# Nanobody design against an Asn/Gln amidotransferase domain-containing protein from Octactis speculum

Target sequence: MTSPRPLTSSPRKSPASIVEEEGWRQVTDAAELEAIAWAVLDGHSDDVIQWRTATETKQKKRAGKILKFLVGAGMKSTKGLAAPQRLQQAIETALAAQRQTPFV

Starting nanobody, numbered sequentially like the target: QVQLVESGGGLVQAGASLRLSCAASGSISNYRVNLMGWYRQAPGKQRELVAAIVNVRDTINYADSVKGRFTISRDRAKNMVYLQMNSLKPEDTAVYYCNFKSFSWGGRSESWGQGTQVTVSS

A model of the two together, with the target as the first chain:
């Protein structure tokens, strides 16, 4: 009888390394939320540039629309398993950080 | 694919130190955003985060139970991640797993090592 595929909460035995499928577990770890935020920004660099321009020129409504779009992209990439408010905060933090040390 | 190999576990007495190493190999450079770290699982308990480092700004997160005693670090050139464990306690006894998460637009992947046993005796 073969062992079932391990779940994150109760692994039995694994090969030396396992590449887990695209499916998501609930995303609660702050480091993971930060990494997701950076990945969203990396995949949407034009929108990040537009957000920066809107922010610098005090176009609050435009900057807010871009932020909502980026949060939506992050929710889609986590299949809805990240808490929306925590993801939005992580994206806002990453946007603020890239203004000073551009990653994207 | 990323493969992970842990080393450095063992049996030690309370108050001692150990240093765990995790060697990552494979297509690591294909992932602009990644997270490497250590989880642990004691018998009868759920796997828990110990420490993790995000590659973009080297942001570090520790579990509260290990702050001030454990230090995570990485060697980007060698694709190594380390966990320096000082002032070990019996409650640190667990299998320690290296973890690599990669993130891209529209998805993520995750790799786990086989684990290395750390046993801390009184």
């Amino acid at each position: 009888m073969t062992s079932p595929r391990p779940l994150t909460s109760s692994p039995r035995k694994s090969p030396a390394s396992i590449v887990e499928e695209e499916g998501w577990r609930q995303v609660t770890d702050a480091a993971e939320l930060e990494a997701i935020a950076w990945a969203v920004l990396d995949g949407h660099s034009d929108d990040v540039i537009q957000w920066r321009t809107a922010t610098e020129t005090k176009q609050k409504k435009r900057a807010g629309k871009i932020l909502k779009f980026l949060v939506g992209a992050g929710m889609k990439s986590t299949k809805g398993l990240a808490a929306p408010q925590r993801l939005q905060q992580a994206i806002e933090t990453a946007l603020a950080a890239q203004r000073q040390t551009p990653f994207v | 694919q990323v493969q992970l190999v842990e080393s450095g576990g063992g049996l030690v007495q309370a108050g001692a130190s150990l240093r765990l190493s995790c060697a990552a190999s494979g297509s690591i450079s294909n992932y602009r955003v990644n997270l490497m770290g250590w989880y642990r699982q004691a018998p009868g308990k759920q796997r828990e985060l110990v420490a993790a480092i995000v590659n973009v700004r080297d942001t570090i997160n520790y579990a509260d139970s290990v702050k001030g005693r454990f230090t995570i670090s990485r060697d980007r050139a060698k694709n190594m991640v380390y966990l320096q464990m000082n002032s070990l306690k019996p409650e640190d006894t667990a299998v320690y797993y290296c973890n690599f998460k990669s993130f891209s637009w529209g998805g993520r992947s995750e790799s786990w090592g086989q684990g290395t046993q750390v046993t801390v005796s009184s």

All structures and effects on binding described here came from computation, not experiment.

## Trial 1

Changing binder leucine 35 to tyrosine, valine 56 to alanine and serine 109 to proline was predicted to destabilize the complex relative to the starting design, which remained the reference. Leu35 in CDR1 had rested against target Ala31 and Glu32, and Val56 in CDR2 against target Trp38 and Phe103. Ser109 in CDR3 had grazed target Val19. The variant could not be placed reliably, leaving the cause unresolved.

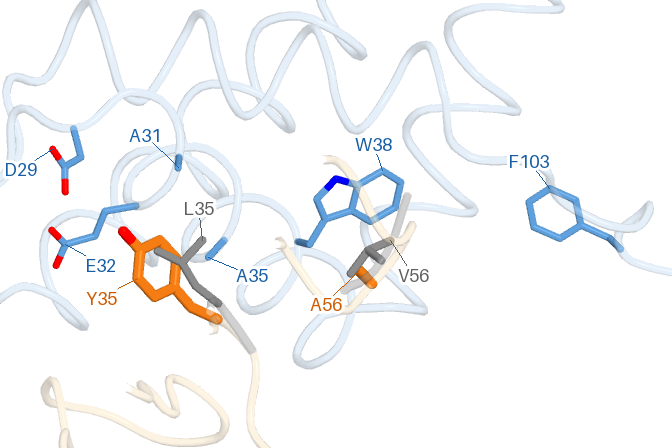
Binder leucine 35 to tyrosine and valine 56 to alanine near target Ala31, Glu32 and Trp38, with old side chains gray, new ones orange and target residues blue. Throughout, dashed lines are the polar contacts of just the one model drawn; the text follows the consensus of the predictions, so the two can differ.

## Trial 2

For binder arginine 57 to tyrosine, asparagine 61 to aspartate and arginine 108 to lysine, the predicted verdict was a loss. In CDR2, Arg57 had contacted target Trp38 and Ala97, while Asn61 skimmed target Ala30 and Ala31. Arg108 in CDR3 had formed a salt bridge with target Glu32 and a hydrogen bond to the target's Gly23 backbone. No dependable pose emerged, but the edits made the binder more negative, which may have suited this acidic surface poorly.

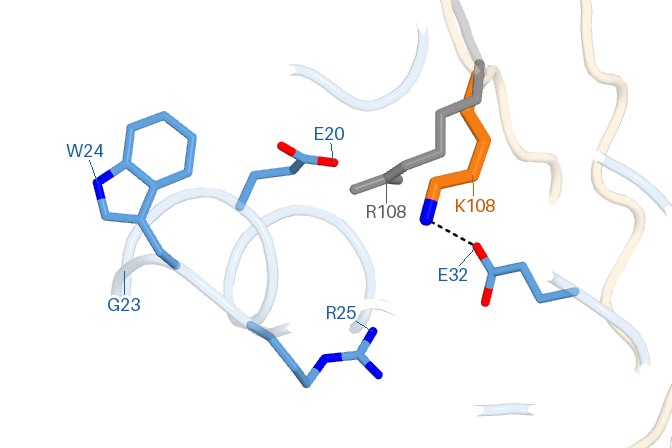
Binder arginine 108 to lysine near target Gly23 and Glu32.

## Trial 3

With binder leucine 35 to isoleucine, valine 56 to glycine and arginine 57 to lysine, the modelled hold on the target loosened. Glycine removed a side chain that had met target Trp38, and lysine lacked the flat guanidinium group that can lie against such a ring. These explanations stayed tentative because the pose was uncertain.

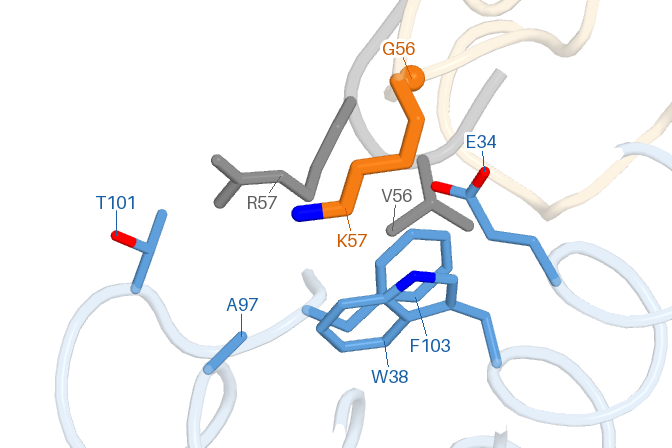
Binder arginine 57 to lysine and valine 56 to glycine near target Trp38, Ala97 and Phe103.

## Trial 4

The variant with binder valine 33 to alanine, valine 56 to alanine and phenylalanine 103 to tyrosine was predicted to be roughly equivalent, so the reference stood. Both alanines, in CDR1 and CDR2, lost contact with target Phe103, while the new CDR3 tyrosine hydrogen-bonded to target Glu32. As the pose shifted, binder Arg32 gained a hydrogen bond to target Gln98 and binder Arg108 lost its bond to target Gly23. Gains and losses apparently balanced.

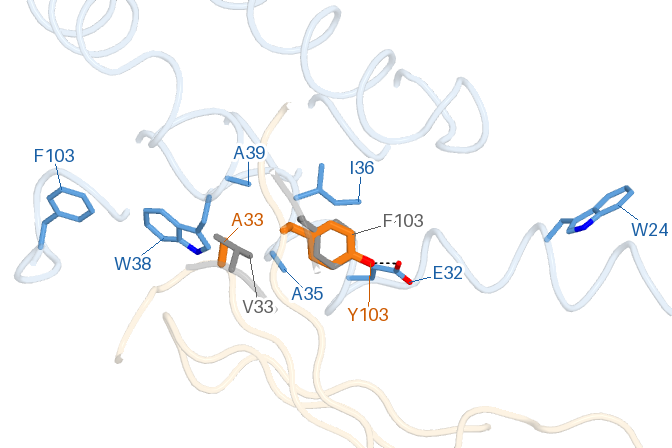
Binder phenylalanine 103 to tyrosine and valine 33 to alanine near target Glu32, Trp38 and Ala39.

## Trial 5

The binder was modified through valine 54 to methionine, phenylalanine 103 to tryptophan and tryptophan 105 to leucine, and its predicted affinity held steady. In a shifted pose, Met54 in CDR2 exchanged target Ala31 for Trp38, and binder Trp103 still covered target Glu32, Ala35 and Ile36. Leu105 in CDR3 only brushed target His44, where tryptophan had lain against Gly43 and His44. These hydrophobic replacements seemed tolerated but were not retained.

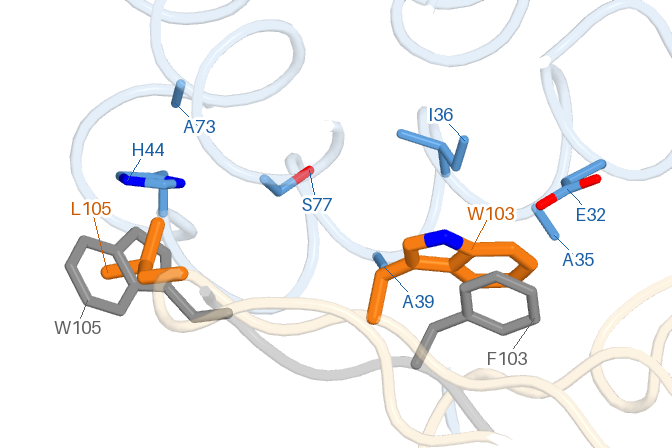
Binder phenylalanine 103 to tryptophan and tryptophan 105 to leucine near target Ala35, Ile36 and His44.

## Trial 6

After binder valine 56 to alanine, tryptophan 105 to phenylalanine and serine 109 to arginine, computed affinity was about maintained, and the reference stayed. Ala56 still reached target Trp38 and Phe103, but neither Phe105 nor Arg109 found a lasting partner. Binder Arg108 again lost its hydrogen bond to target Gly23, suggesting that this bond and the Trp105 contacts contributed little.

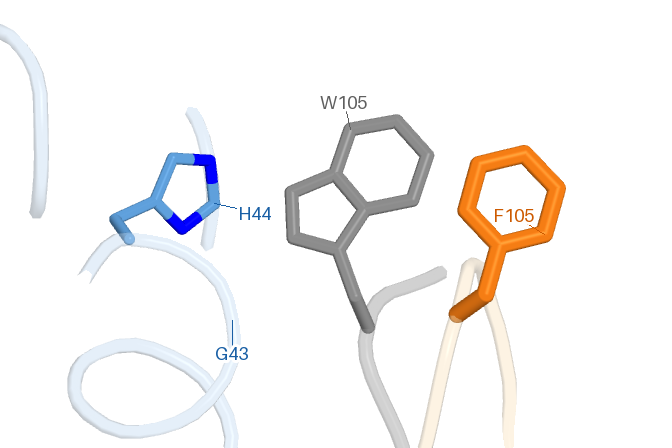
Binder tryptophan 105 to phenylalanine near target Gly43 and His44.

## Trial 7

Changing binder valine 54 to arginine, arginine 57 to leucine and arginine 108 to tryptophan was predicted to destabilize the complex severely. No trustworthy pose was found. Val54 had sat against target Ala31, Glu34 and Ala35, where a long, charged side chain may have fitted badly, and tryptophan could not replace the salt bridge to target Glu32.

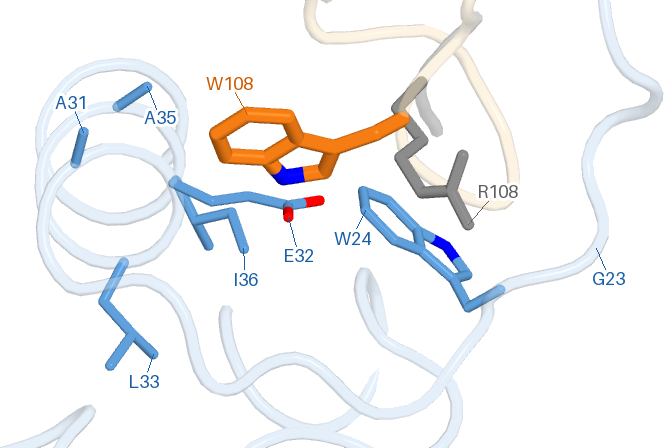
Binder arginine 108 to tryptophan, laid onto the reference pose, near target Gly23, Trp24 and Glu32.

## Trial 8

For binder arginine 57 to histidine, arginine 108 to glycine and serine 111 to proline, the computed verdict was a loss. Ser111 in CDR3 had made no persistent contact, but both arginines had. Removing their charges and restricting the backbone with proline were plausible causes, which the uncertain pose could not separate.

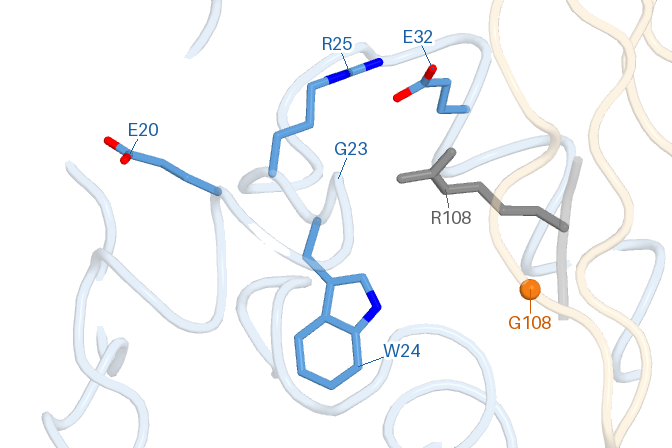
Binder arginine 108 to glycine near target Gly23 and Glu32.

## Trial 9

With binder valine 56 to glutamate, glycine 107 to arginine and arginine 108 to alanine, the predicted hold loosened greatly. The binder had no well-defined placement. Glutamate brought charge to a position facing the target's aromatic Trp38 and Phe103, and an arginine at the previously noncontacting CDR3 position 107 apparently did not compensate for the edits around it.

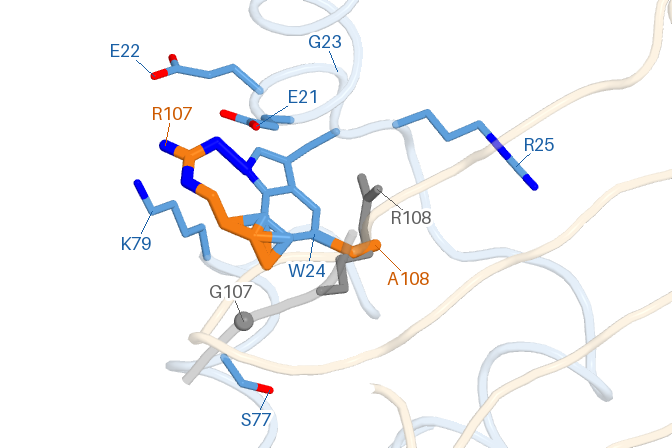
Binder arginine 108 to alanine and glycine 107 to arginine near target Glu22, Gly23 and Trp24.

## Trial 10

The variant with binder leucine 35 to phenylalanine, asparagine 61 to arginine and arginine 108 to lysine was predicted to be an impaired binder. Phenylalanine may have crowded target Ala31 and Glu32, and lysine offered fewer hydrogen-bonding groups than arginine despite keeping the charge. Without a credible pose, neither idea could be checked.

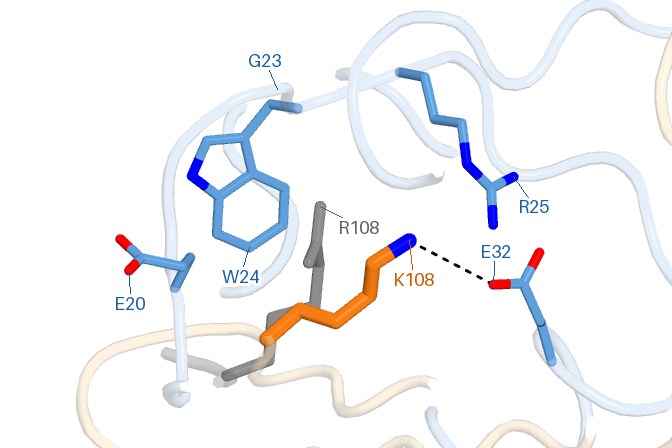
Binder arginine 108 to lysine near target Gly23, Trp24 and Glu32.

## Trial 11

The binder was modified through valine 56 to isoleucine, asparagine 61 to tyrosine and tryptophan 105 to phenylalanine, and its predicted affinity rose sharply. This variant became the reference. Where asparagine had only skimmed the surface, Tyr61 lay against target Ala30, Ala31 and Glu34 and hydrogen-bonded to Glu34. Ile56 kept the contacts with target Trp38 and Phe103, while Phe105 brushed target His44 and Ser77.

New hydrogen bonds also joined binder framework Tyr39 to target Asp29 and binder Arg57 to the target's Ala97 backbone. Tyr61 offered the clearest explanation, since its ring could cover small alanines while its hydroxyl met a carboxylate, but its contribution was not isolated.

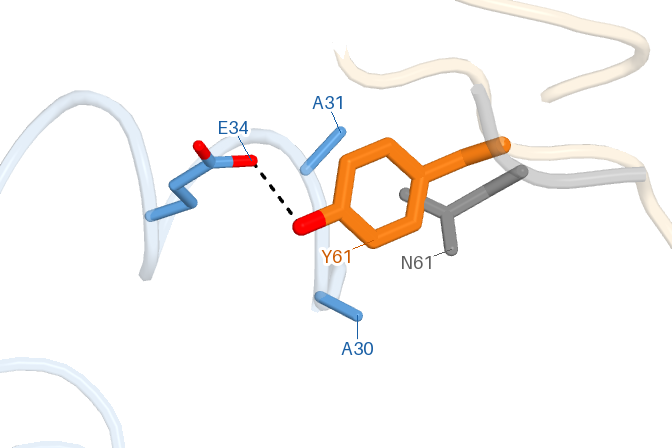
Binder asparagine 61 to tyrosine near target Ala30, Ala31 and Glu34.

## Trial 12

After binder threonine 59 to serine, isoleucine 60 to leucine and glycine 106 to proline, predicted affinity was essentially maintained, and the edits were not kept. Ser59 in CDR2 preserved the hydrogen bond to target Glu34 but, lacking threonine's methyl group, lost the accompanying packing. Neighboring Leu60 made no lasting contact, and Pro106 in CDR3 just reached target Ser77.

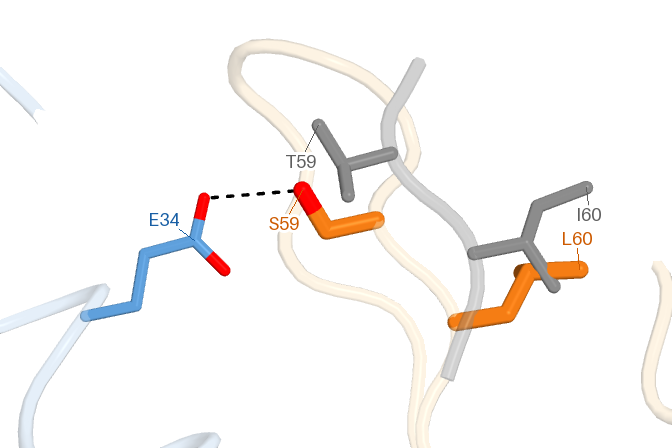
Binder threonine 59 to serine and isoleucine 60 to leucine, shown with target Glu34.

## Trial 13

Changing binder valine 54 to serine, tyrosine 61 to tryptophan and phenylalanine 103 to arginine was predicted to destabilize the complex greatly. Two hydrophobic side chains that had faced target Ala35 became polar, and position 61 lost the hydroxyl suited to target Glu34. Any of these could have mattered, but the pose was too uncertain to tell.

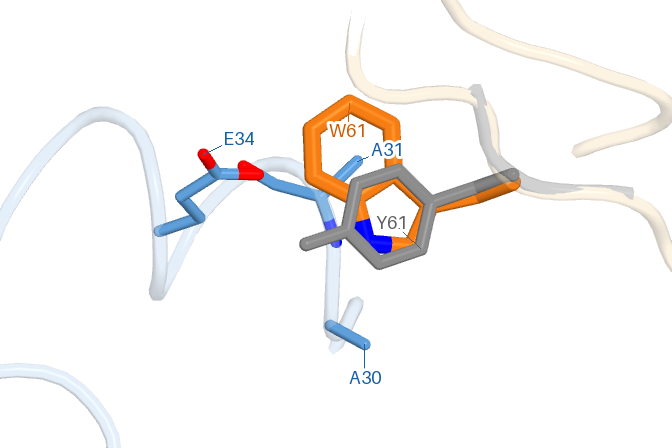
Binder tyrosine 61 to tryptophan, laid onto the reference pose, near target Ala30, Ala31 and Glu34.

## Trial 14

For binder isoleucine 56 to valine, tyrosine 61 to asparagine and serine 104 to threonine, the predicted verdict was a loss. Val56 kept the same partners, and CDR3 position 104 still grazed target Ala39. Asn61, however, contacted only target Ala31, and the hydrogen bonds from binder position 61 to target Glu34 and binder Tyr39 to target Asp29 disappeared. This supported a role for Tyr61 without proving it.

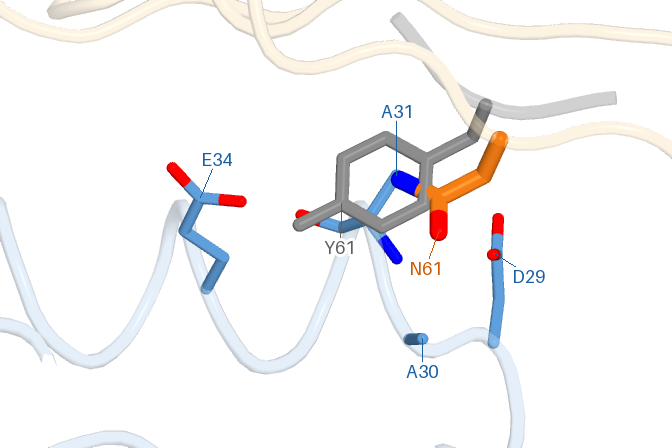
Binder tyrosine 61 to asparagine near target Asp29, Ala30, Ala31 and Glu34.

## Trial 15

With binder leucine 35 to arginine, phenylalanine 103 to methionine and serine 104 to alanine, the modelled hold loosened markedly. Arg35 made only glancing contact with target Glu32 despite their opposite charges. Met103 traded target Ala35 for Glu32, and Ala104 met target Ile36 and Ser77. The pose moved, breaking the hydrogen bonds to target Asp29 and Ala97, which suggested that a nearby opposite charge could not make up for a poorer fit.

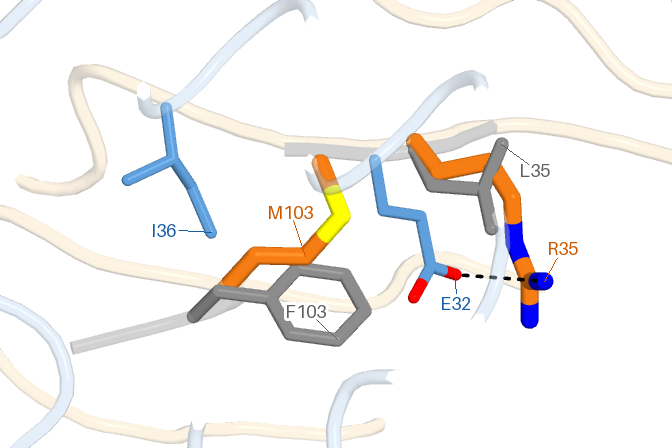
Binder phenylalanine 103 to methionine and leucine 35 to arginine near target Glu32 and Ile36, with the reference laid onto the new pose.

## Trial 16

The variant with binder threonine 59 to isoleucine, serine 104 to aspartate and arginine 108 to leucine was predicted to be badly impaired. Its placement was unreliable. Isoleucine could not preserve the side-chain hydrogen bond to target Glu34, nor leucine the salt bridge to target Glu32, and aspartate may have been repelled by the acidic surface.

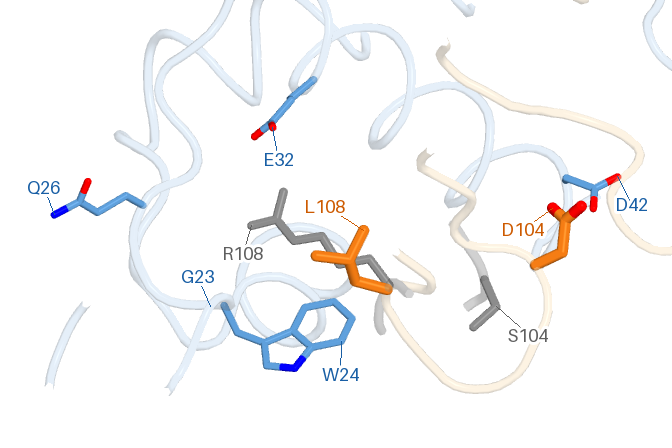
Binder arginine 108 to leucine and serine 104 to aspartate, laid onto the reference pose, near target Gly23, Glu32 and Asp42.

## Trial 17

The binder was modified through isoleucine 60 to leucine, serine 102 to glycine and glycine 106 to proline, and its predicted affinity rose, making this the new reference. Leu60 and Gly102 had no stable partners, and Pro106 only brushed target Ser77. Yet the pose shifted: binder Phe103 gained target Ala39, binder Phe105 gained target Ala39 and Val40, and binder Val33 lost target Ala39.

Glycine's freedom and proline's rigidity may have reshaped CDR3 to seat its rings better. Trial 12 had shared two of these edits without benefit, pointing to Gly102, the retention of Thr59, or both.

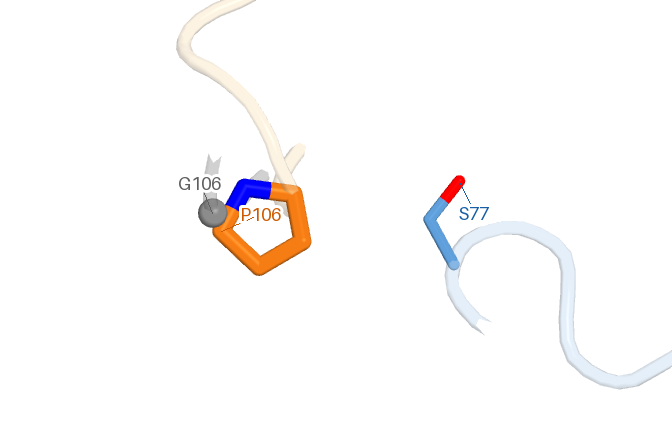
Binder glycine 106 to proline near target Ser77.

## Trial 18

After binder leucine 35 to isoleucine, isoleucine 56 to leucine and proline 106 to glycine, computed affinity worsened substantially. Both isomer swaps kept their partners, and Gly106 lost only a light contact with target Ser77, so local contacts explained little. The pose shifted, however, separating binder Tyr39 and Leu49 from target Asp29, and binder Arg32 from target Phe103. Altered branching or a looser CDR3 may have been responsible.

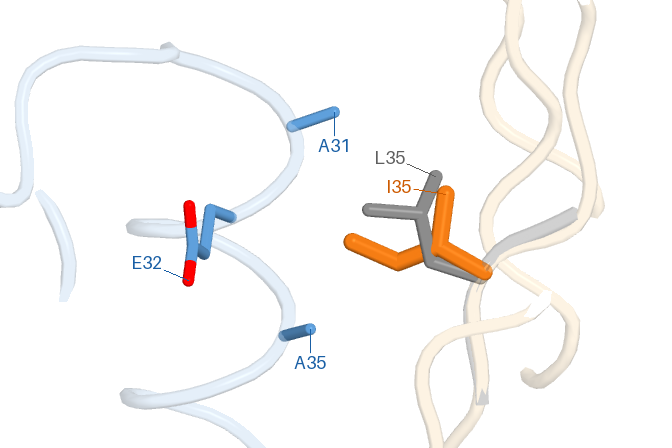
Binder leucine 35 to isoleucine near target Ala31, Glu32 and Ala35, with the reference laid onto the new pose.

## The final design and the target's preferences

The best design came from trial 17 and carried Ile56, Leu60, Tyr61, Gly102, Phe105 and Pro106. It had a confidently modelled interface and was predicted to bind far better than the start.

Final sequence: QVQLVESGGGLVQAGASLRLSCAASGSISNYRVNLMGWYRQAPGKQRELVAAIVNIRDTLYYADSVKGRFTISRDRAKNMVYLQMNSLKPEDTAVYYCNFKGFSFPGRSESWGQGTQVTVSS

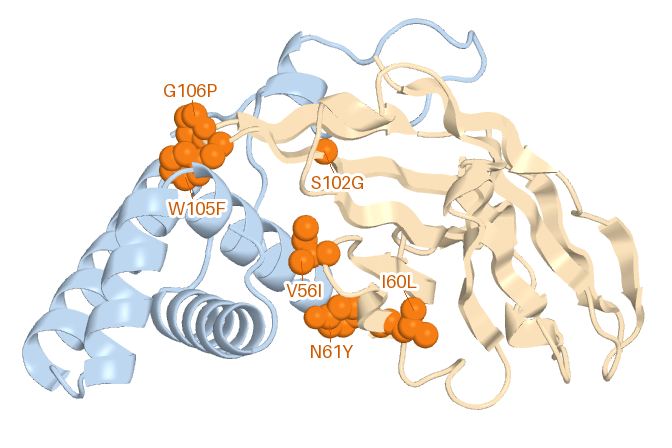
The final complex, with the target pale blue, the binder pale orange and side chains that differ from the start as orange spheres.

The predictions favored hydrophobic coverage of the target helix running from Ala30 to Gly43. Binder Val33, Leu35, Val54 and Ile56 supplied aliphatic side chains, and binder Phe103 covered target Ala35, Ile36 and Ala39. Binder Phe105 extended from target Ala39 and Val40 to His44, Ala73 and Ser77, perhaps helped by Gly102 and Pro106 in its loop.

The target's charged residues were best met by complementary partners. Binder Tyr61 and Thr59 offered hydroxyls to target Glu34, as binder Tyr39 did to target Asp29. Salt bridges linked binder Arg32 to target Asp42, binder Arg108 to target Glu32 and binder Glu110 to target Arg25.

The predictions disfavored charged side chains at binder positions 35, 54, 56 and 103, and every variant replacing binder Leu35, Arg57 or Arg108 fared worse. Because edits always came in groups, these were tendencies: the models favored keeping those three residues, a tyrosine at 61 and an aromatic ring at 103.